# Nanobody variants against bacterial L-dopachrome isomerase

The target is bacterial L-dopachrome isomerase: MPYLKLNTNTPITDEKSSPLLAEMSQLMAKETGKSERYVMVELASGKPMLFGGSDKPLAYLECKSIGLSGAQARSLSTSLSRLLEKELSIPPDRVYIEFSNCPAELWGWNGSTFG

The starting nanobody, numbered sequentially along its chain: EVQLVESGGRLVRTGGSLRLSCAASGYISKNADMGWFRQAPGKEREVVAAIDGPFGDTWYADSVKGRFTISRDNAKNTVYLQMNSLKPEDTAVYYCARTREFQGLSTLPESYDYWGQGTQVTVSS

A model of the two together, with the target as the first chain:
Amino acid sequence: MPYLKLNTNTPITDEKSSPLLAEMSQLMAKETGKSERYVMVELASGKPMLFGGSDKPLAYLECKSIGLSGAQARSLSTSLSRLLEKELSIPPDRVYIEFSNCPAELWGWNGSTFG
Amino acid sequence: EVQLVESGGRLVRTGGSLRLSCAASGYISKNADMGWFRQAPGKEREVVAAIDGPFGDTWYADSVKGRFTISRDNAKNTVYLQMNSLKPEDTAVYYCARTREFQGLSTLPESYDYWGQGTQVTVSS
């Protein structure tokens, strides 16, 4: 139920994808204080993208969770930007992250909702 | 309104065992997380154990792993904490708590909306 999607113009090989997805998943669990069994992560790489009219390395992340706080969002903004700089050489000032706090009743799973 | 009532806290000797119970009344989502927290004198409240609604998955603080077991009886709307091999450092007021809605097995006290009044556990040498 925490969900993280990474969109980037940076190409990511299959060999790099699995360890990066694992790091993203573990980071989400740690930062939200939730079990990793509920974490879903997704990569979409090599996309045509512009930021400020430039196609230099950039990323747009969607970060959604039930009960996501402003404090968690501030911490995740720092830690996710560091991860992307370390693993993909994407500068933090070329990263946007959209955070969403979702109610459990609007989160579907197994034919129902968590509400 | 939701009310949580802990019971079972008492004085026990080091190495002893104790079972805490937490009965809930009022409506609580079946998917809500439930946790046991404790607060020793002069210390901040800390999570001890948690259990989620959908999977029954559990989490334990390192200080209690292998000694404490959280369990749930859904029919009785009751959560238990079995405490074995008790040590003086386990002395605290123990609180049960529940989230209003599913939080994915939360270990964060600020996620918990409903709190019991606490039950004192004292472990003597």

All structures and binding outcomes here are in silico predictions, based on a model's assessment of the interface rather than on measurement.

1. Is complex formation favoured or disfavoured by changing the binder's Asp52 to Gly in CDR2 and Gln103 to Gly in CDR3? Prediction: Disfavoured. In the starting design, Asp52 hydrogen-bonds to and rests against target Tyr38, while Gln103 bonds to target Lys34 through both backbone and side chain. The variant has no reliable bound pose. Losing both polar side chains is a likely cause, though their effects cannot be separated. The starting design remains the template, the best design so far and the basis for the next variant.

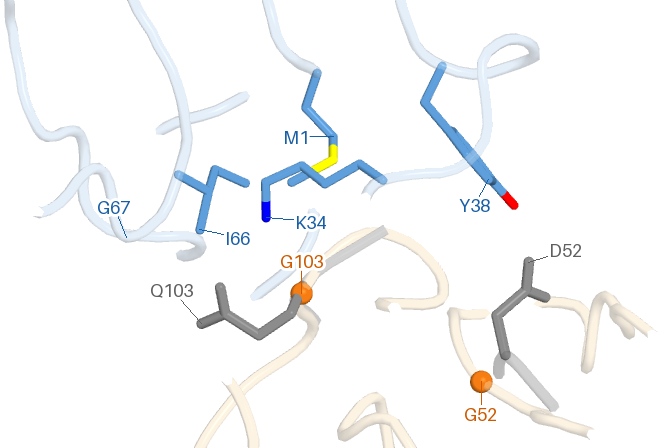
Asp52 to Gly and Gln103 to Gly near target Lys34 and Tyr38, with old side chains in gray, new in orange and target residues in blue. Throughout, dashed lines are the polar contacts of just the one model drawn; some don't hold up in repeat predictions, and the text doesn't count them.

2. If we change Ser29 to Tyr in CDR1 and Ser106 to His in CDR3, should we expect the binder to improve? Prediction: No, expect a steep decline. Ser29 only grazes target Phe114 and Gly115, and Ser106 only grazes target Gly33. With two rings in their place, the binder cannot be placed with confidence. Such faint original contacts do not reveal which replacement is responsible.

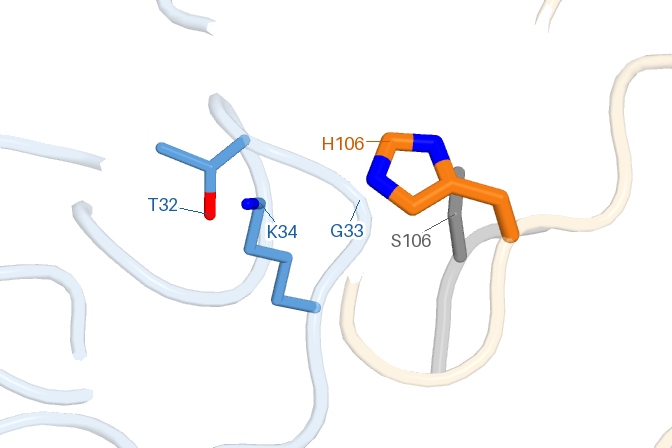
Ser106 to His beside target Thr32, Gly33 and Lys34.

3. Is Gly104 to Gln, in CDR3, bad news for binding? Prediction: Yes, binding suffers badly. Gly104 makes a backbone-to-backbone hydrogen bond with target Ser35, and the variant yields no dependable complex. Glycine allows close approach and unusual backbone angles, so a side chain here may crowd the target or bend the loop.

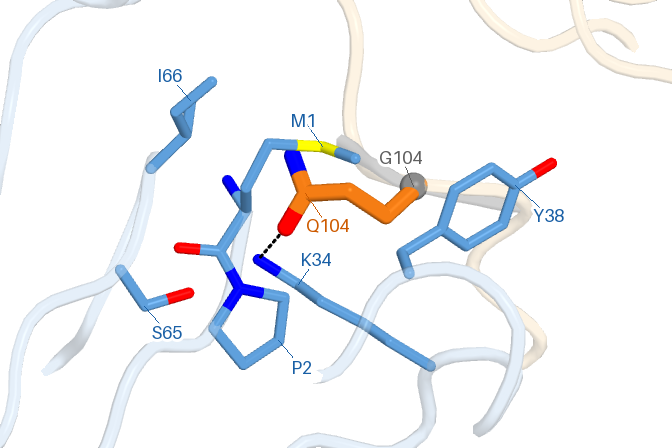
Gly104 to Gln among target Met1, Lys34, Tyr38 and Ile66.

4. Does Ser106 to Gln favour or disfavour formation of the complex? Prediction: It strongly disfavours it. Serine brushes target Gly33, and with the longer glutamine on this template, no convincing binding mode emerges. The contacts do not explain so large a loss.

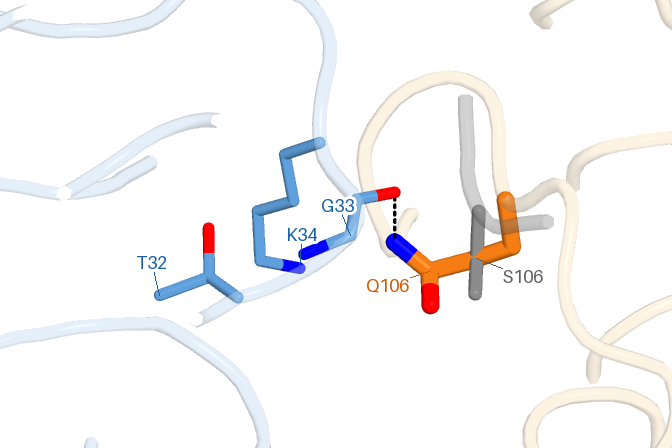
Ser106 to Gln next to target Thr32, Gly33 and Lys34.

5. Should we expect a better binder from Ser106 to Arg? Prediction: No, expect a much poorer one. The light touch on target Gly33 gives way to an uncertain pose. A long, positively charged side chain may be hard to accommodate beside this target loop, although no modelled contact confirms that.

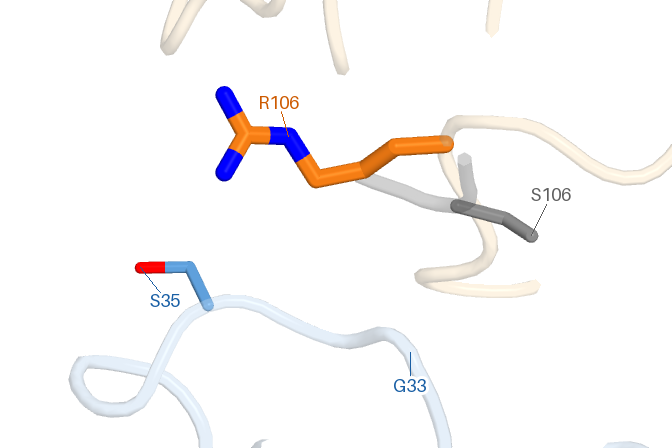
Ser106 to Arg with target Gly33 and Ser35.

6. Does it hurt binding to change Asp57 to Glu in CDR2 and Leu108 to Phe in CDR3? Prediction: No, binding rises. Glu57 keeps the salt bridge and packing that aspartate had with target Arg37. Leu108 reached only target Gly33, whereas Phe108 lies across Glu31, Thr32 and Gly33, where a helix runs into a loop. The broader coverage by a flat ring plausibly helps, but the two replacements come together and neither can claim the gain alone. This variant becomes the template.

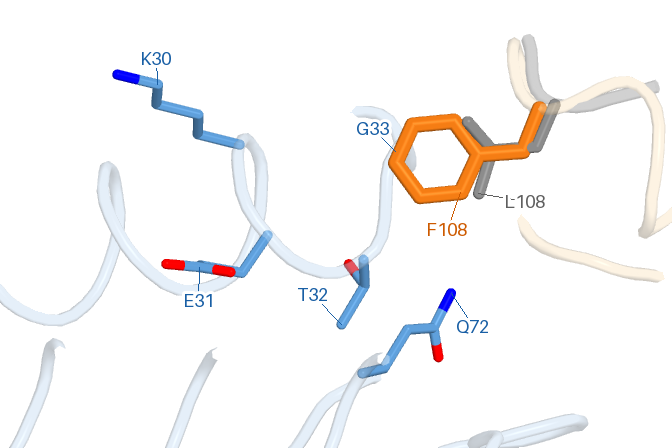
Leu108 to Phe against target Glu31, Thr32 and Gly33.

7. Is association with the target favoured or disfavoured by Asn31 to Tyr, in CDR1? Prediction: Disfavoured. In the template, Asn31 hydrogen-bonds to the backbone of Phe114 and Gly115, the target's last two residues. Tyrosine leans on Phe114 but makes neither bond, which suggests that ring packing does not repay the loss of a small amide's polar contacts.

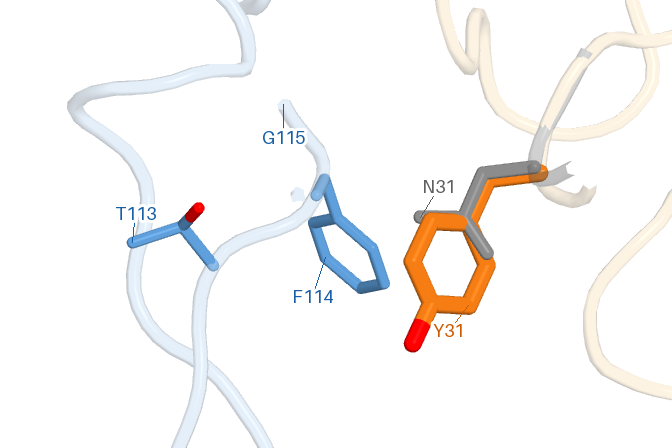
Asn31 to Tyr near target Thr113, Phe114 and Gly115.

8. If we introduce Phe102 to Tyr in CDR3, should the binder improve? Prediction: No, expect a large decline. Phe102 nestles against target Met1, Tyr38 and Phe114, while the tyrosine variant has no trustworthy pose. The only addition is a hydroxyl, which may lack room or a hydrogen-bond partner among these largely nonpolar side chains.

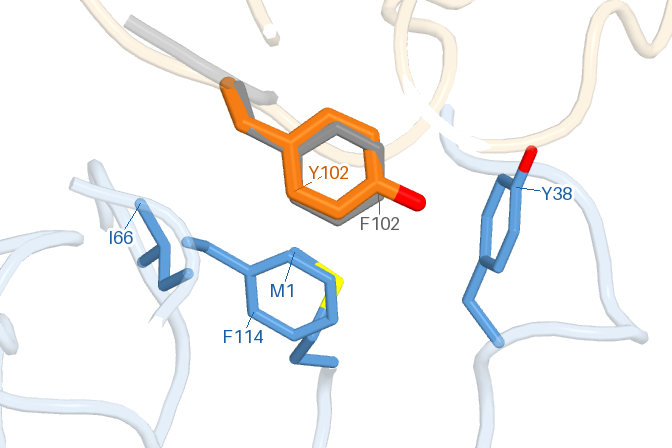
Phe102 to Tyr among target Met1, Tyr38, Ile66 and Phe114.

9. Is the pair Phe102 to Leu and Gly104 to Glu bad news for binding? Prediction: Yes, binding suffers greatly. The template's ring contacts with target Met1, Tyr38 and Phe114 and its backbone bond to target Ser35 give way to a poorly defined complex. Either replacement could contribute, since both positions have already proved sensitive on their own.

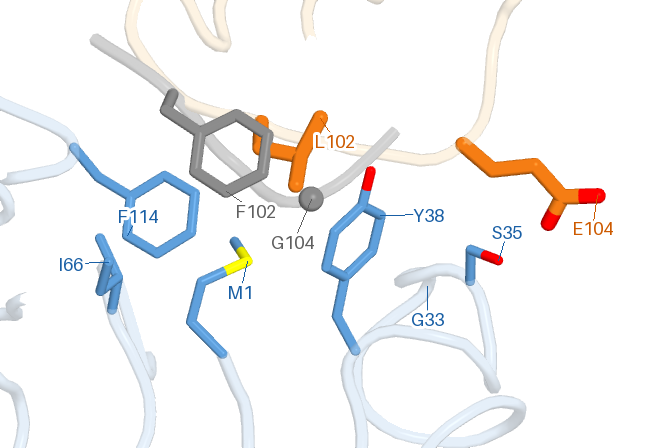
Phe102 to Leu and Gly104 to Glu with target Met1, Ser35, Tyr38 and Phe114.

10. Is complex formation favoured or disfavoured by Phe108 to Ser? Prediction: Heavily disfavoured. Phenylalanine covers target Glu31, Thr32 and Gly33, and with serine the binder finds no settled position. A small polar side chain probably cannot supply the packing surface that this patch needs.

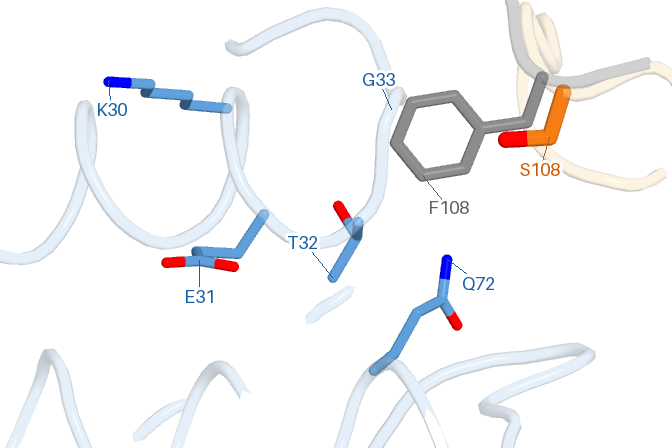
Phe108 to Ser beside target Glu31, Thr32 and Gly33.

11. Would Gly104 to Ile be expected to improve the binder? Prediction: No, expect a sharp drop. Glycine's backbone pairs with that of target Ser35, but isoleucine gives no credible complex. A hydrophobic residue fares as poorly as polar glutamine did, pointing to size or backbone shape more than polarity.

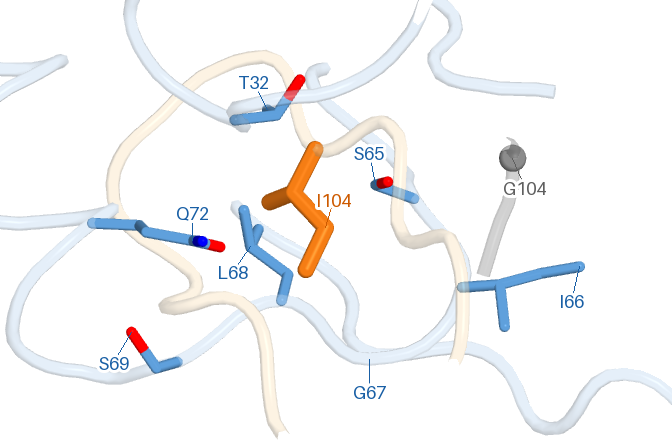
Gly104 to Ile, laid onto the template's pose, near target Thr32, Ile66 and Gly67.

12. Does binding suffer with Phe55 to Leu in CDR2 together with Gly104 to Arg? Prediction: Yes, severely. In the template, Phe55 sits against target Arg37, Tyr38 and Trp109, and Gly104 bonds to target Ser35. The variant cannot be positioned reliably. Losing the glycine could account for the whole decline, so this pair says little about leucine at position 55.

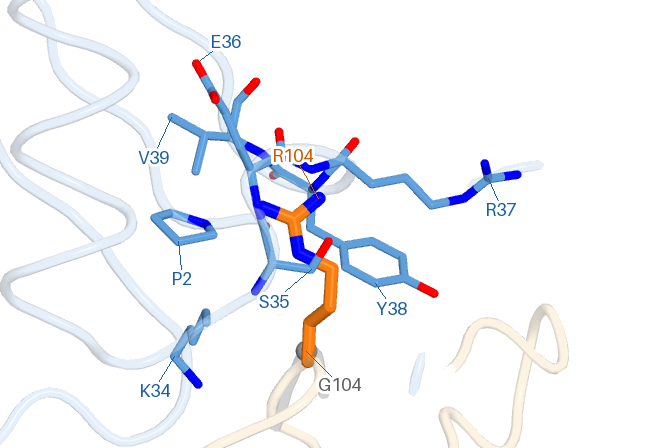
Gly104 to Arg, superimposed on the template's pose, near target Lys34, Ser35, Arg37 and Tyr38.

13. Does Gly104 to Thr favour or disfavour the complex? Prediction: It strongly disfavours it. Threonine is fairly small and can form hydrogen bonds, yet no dependable arrangement replaces the one that held glycine against target Ser35. Even a modest branched side chain appears to be too much here.

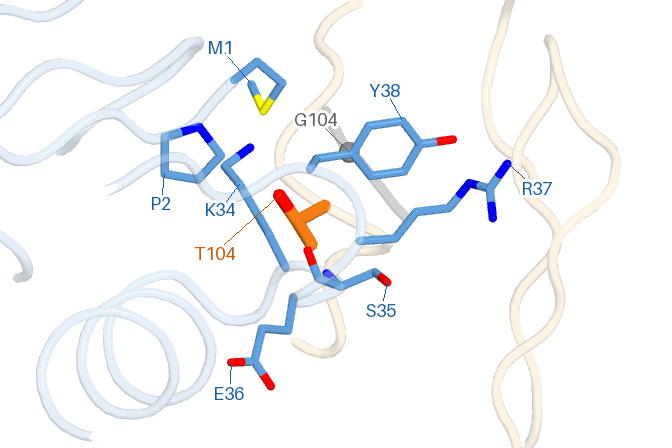
Gly104 to Thr, overlaid on the template's pose, with target Lys34, Ser35 and Tyr38.

14. If we change Phe102 to Leu and Phe108 to Leu, should we expect improvement? Prediction: No, expect a decline. Leu102 still meets target Tyr38 and Phe114 but loses Met1. Leu108 keeps target Gly33 but loses Glu31 and Thr32. Leucine preserves hydrophobic character while covering less surface at both sites, a likely reason for the drop, although the share of each is unknown.

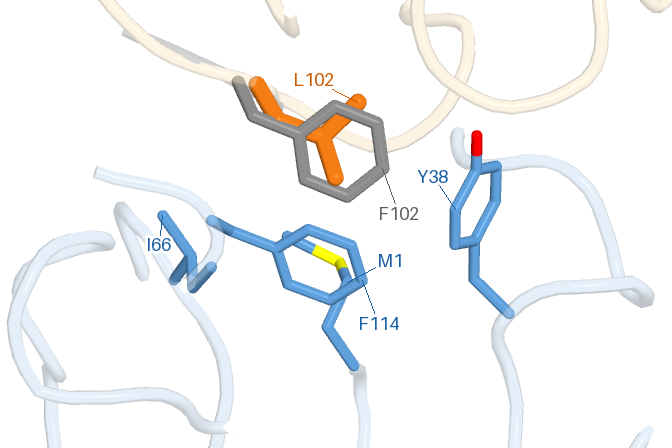
Phe102 to Leu among target Met1, Tyr38, Ile66 and Phe114.

15. Is Gly104 to Trp bad news for binding? Prediction: Yes, binding falls steeply. With the largest side chain in place of glycine, the bound pose is uncertain, and so is the backbone bond to target Ser35. This fits the idea that the loop needs glycine's compactness or flexibility.

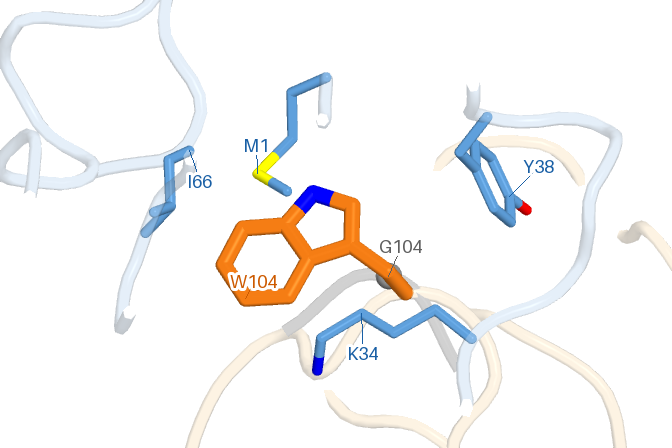
Gly104 to Trp near target Met1, Lys34, Tyr38 and Ile66.

16. Is complex formation favoured or disfavoured by Glu101 to Met, in CDR3? Prediction: Disfavoured by a wide margin. In the template, Glu101 lies against target Ala104 and hydrogen-bonds to its backbone. The methionine variant has no well-defined pose. Methionine has similar reach but no carboxylate, so the polar end of glutamate seems to matter.

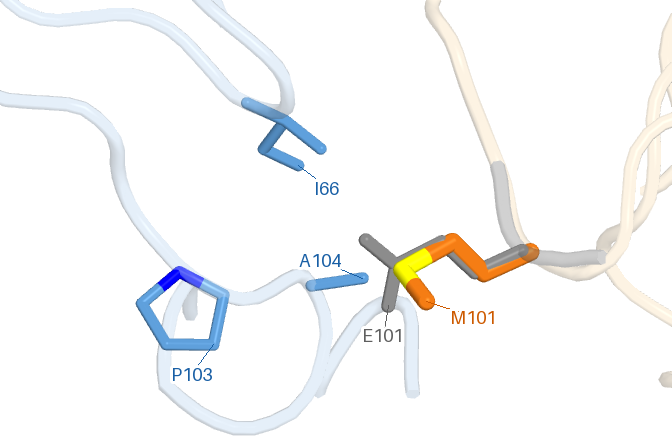
Glu101 to Met beside target Ile66, Pro103 and Ala104.

17. If we introduce Ser106 to Gln on the present template, should the binder improve? Prediction: Yes, improvement is expected. Where serine skimmed target Gly33, glutamine reaches the backbone of target Thr32 and forms a hydrogen bond, a plausible source of the gain. Elsewhere, binder Phe55 trades its contact with target Arg37 for one with Phe114. The same replacement did very poorly in variant 4, before Glu57 and Phe108 were present. Perhaps Phe108 steadies the loop so that glutamine can find its partner, though the contacts do not establish this. Gln106 joins the template.

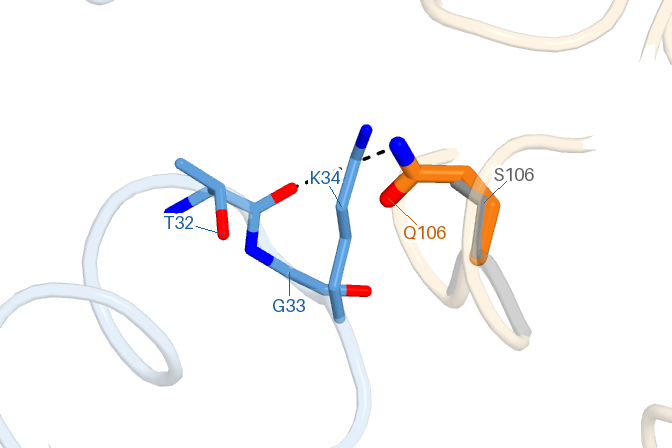
Ser106 to Gln alongside target Thr32, Gly33 and Lys34.

18. Does Phe55 to Leu, on its own, harm binding? Prediction: No, binding rises. Phe55 touched target Tyr38, Trp109 and Phe114, and Leu55 keeps the first two while exchanging Phe114 for Arg37. Binder Asn31 and Pro54 also gain packing against target Phe114, as does binder Asp52 against target Tyr38. The smaller side chain may let CDR1 and CDR2 settle closer. This also suggests that Arg104 was the problem in variant 12, although the template differed then. Leu55 is carried forward.

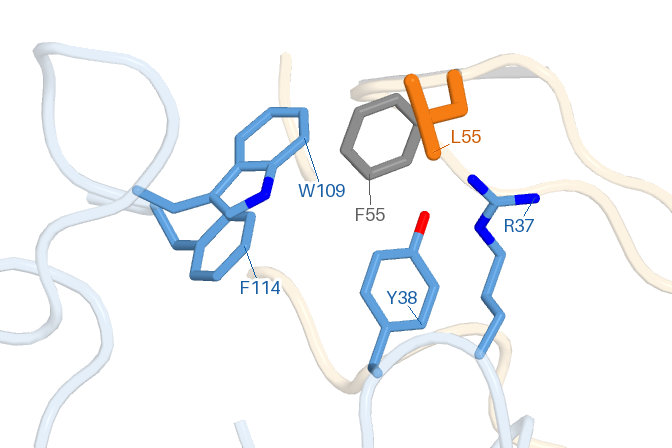
Phe55 to Leu among target Arg37, Tyr38, Trp109 and Phe114.

19. Is the complex favoured or disfavoured by Phe102 to Asp with Gln103 to Leu? Prediction: Greatly disfavoured. Phe102 fits against target Met1, Tyr38 and Phe114, and Gln103 hydrogen-bonds to target Lys34, but the variant has no reliable placement. Aspartate brings charge to a largely nonpolar site, and leucine's side chain cannot form hydrogen bonds, so either or both may be responsible. The template is unchanged.

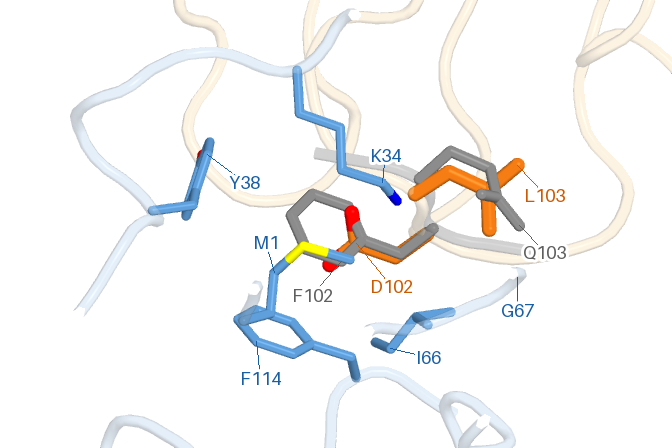
Phe102 to Asp and Gln103 to Leu, laid onto the template's pose, with target Met1, Lys34, Tyr38 and Phe114.

The best design overall is variant 18, which carries Phe55 to Leu, Asp57 to Glu, Ser106 to Gln and Leu108 to Phe. It is predicted to bind far better than the starting nanobody, and its interface is modelled with confidence.

Its sequence: EVQLVESGGRLVRTGGSLRLSCAASGYISKNADMGWFRQAPGKEREVVAAIDGPLGETWYADSVKGRFTISRDNAKNTVYLQMNSLKPEDTAVYYCARTREFQGLQTFPESYDYWGQGTQVTVSS

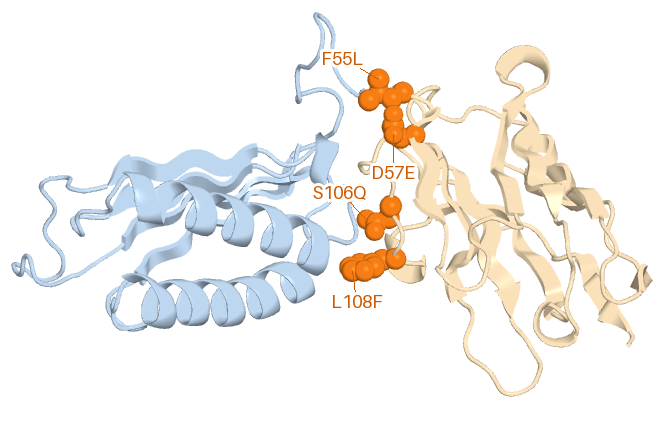
The whole final complex, with the target in pale blue, the binder in pale orange and side chains that differ from the start as orange spheres.

Against this target, the predictions favour a CDR3 that follows the stretch from Thr32 to Ser35 through hydrogen bonds. Binder Gln103 bonds to target Lys34, Gly104 to Ser35, Thr107 to Gly33 and Gln106 to Thr32, while Leu105 rests on Ser35. Phenylalanine is preferred on either side, at binder position 102 against target Met1, Tyr38 and Phe114, and at 108 across target Glu31 to Gly33. Glutamate is preferred to methionine at 101, beside target Ala104.

In the binder's other loops, the predictions favour a small amide at 31 for the target's terminal backbone and a medium-sized hydrophobic residue at 55. The best design also keeps Asp52 bonded to target Tyr38, Pro54 against target Trp109 and Phe114, and an acid at 57 paired with target Arg37.

Above all, the predictions argue against replacing binder Gly104, since every variant that does so fares far worse. They also discourage added polarity at 102, a small polar residue at 108 and the loss of hydrogen-bonding side chains. Position 106 depends on its surroundings: variants with larger residues there do poorly on the starting design, and glutamine is favoured only once Glu57 and Phe108 are in place.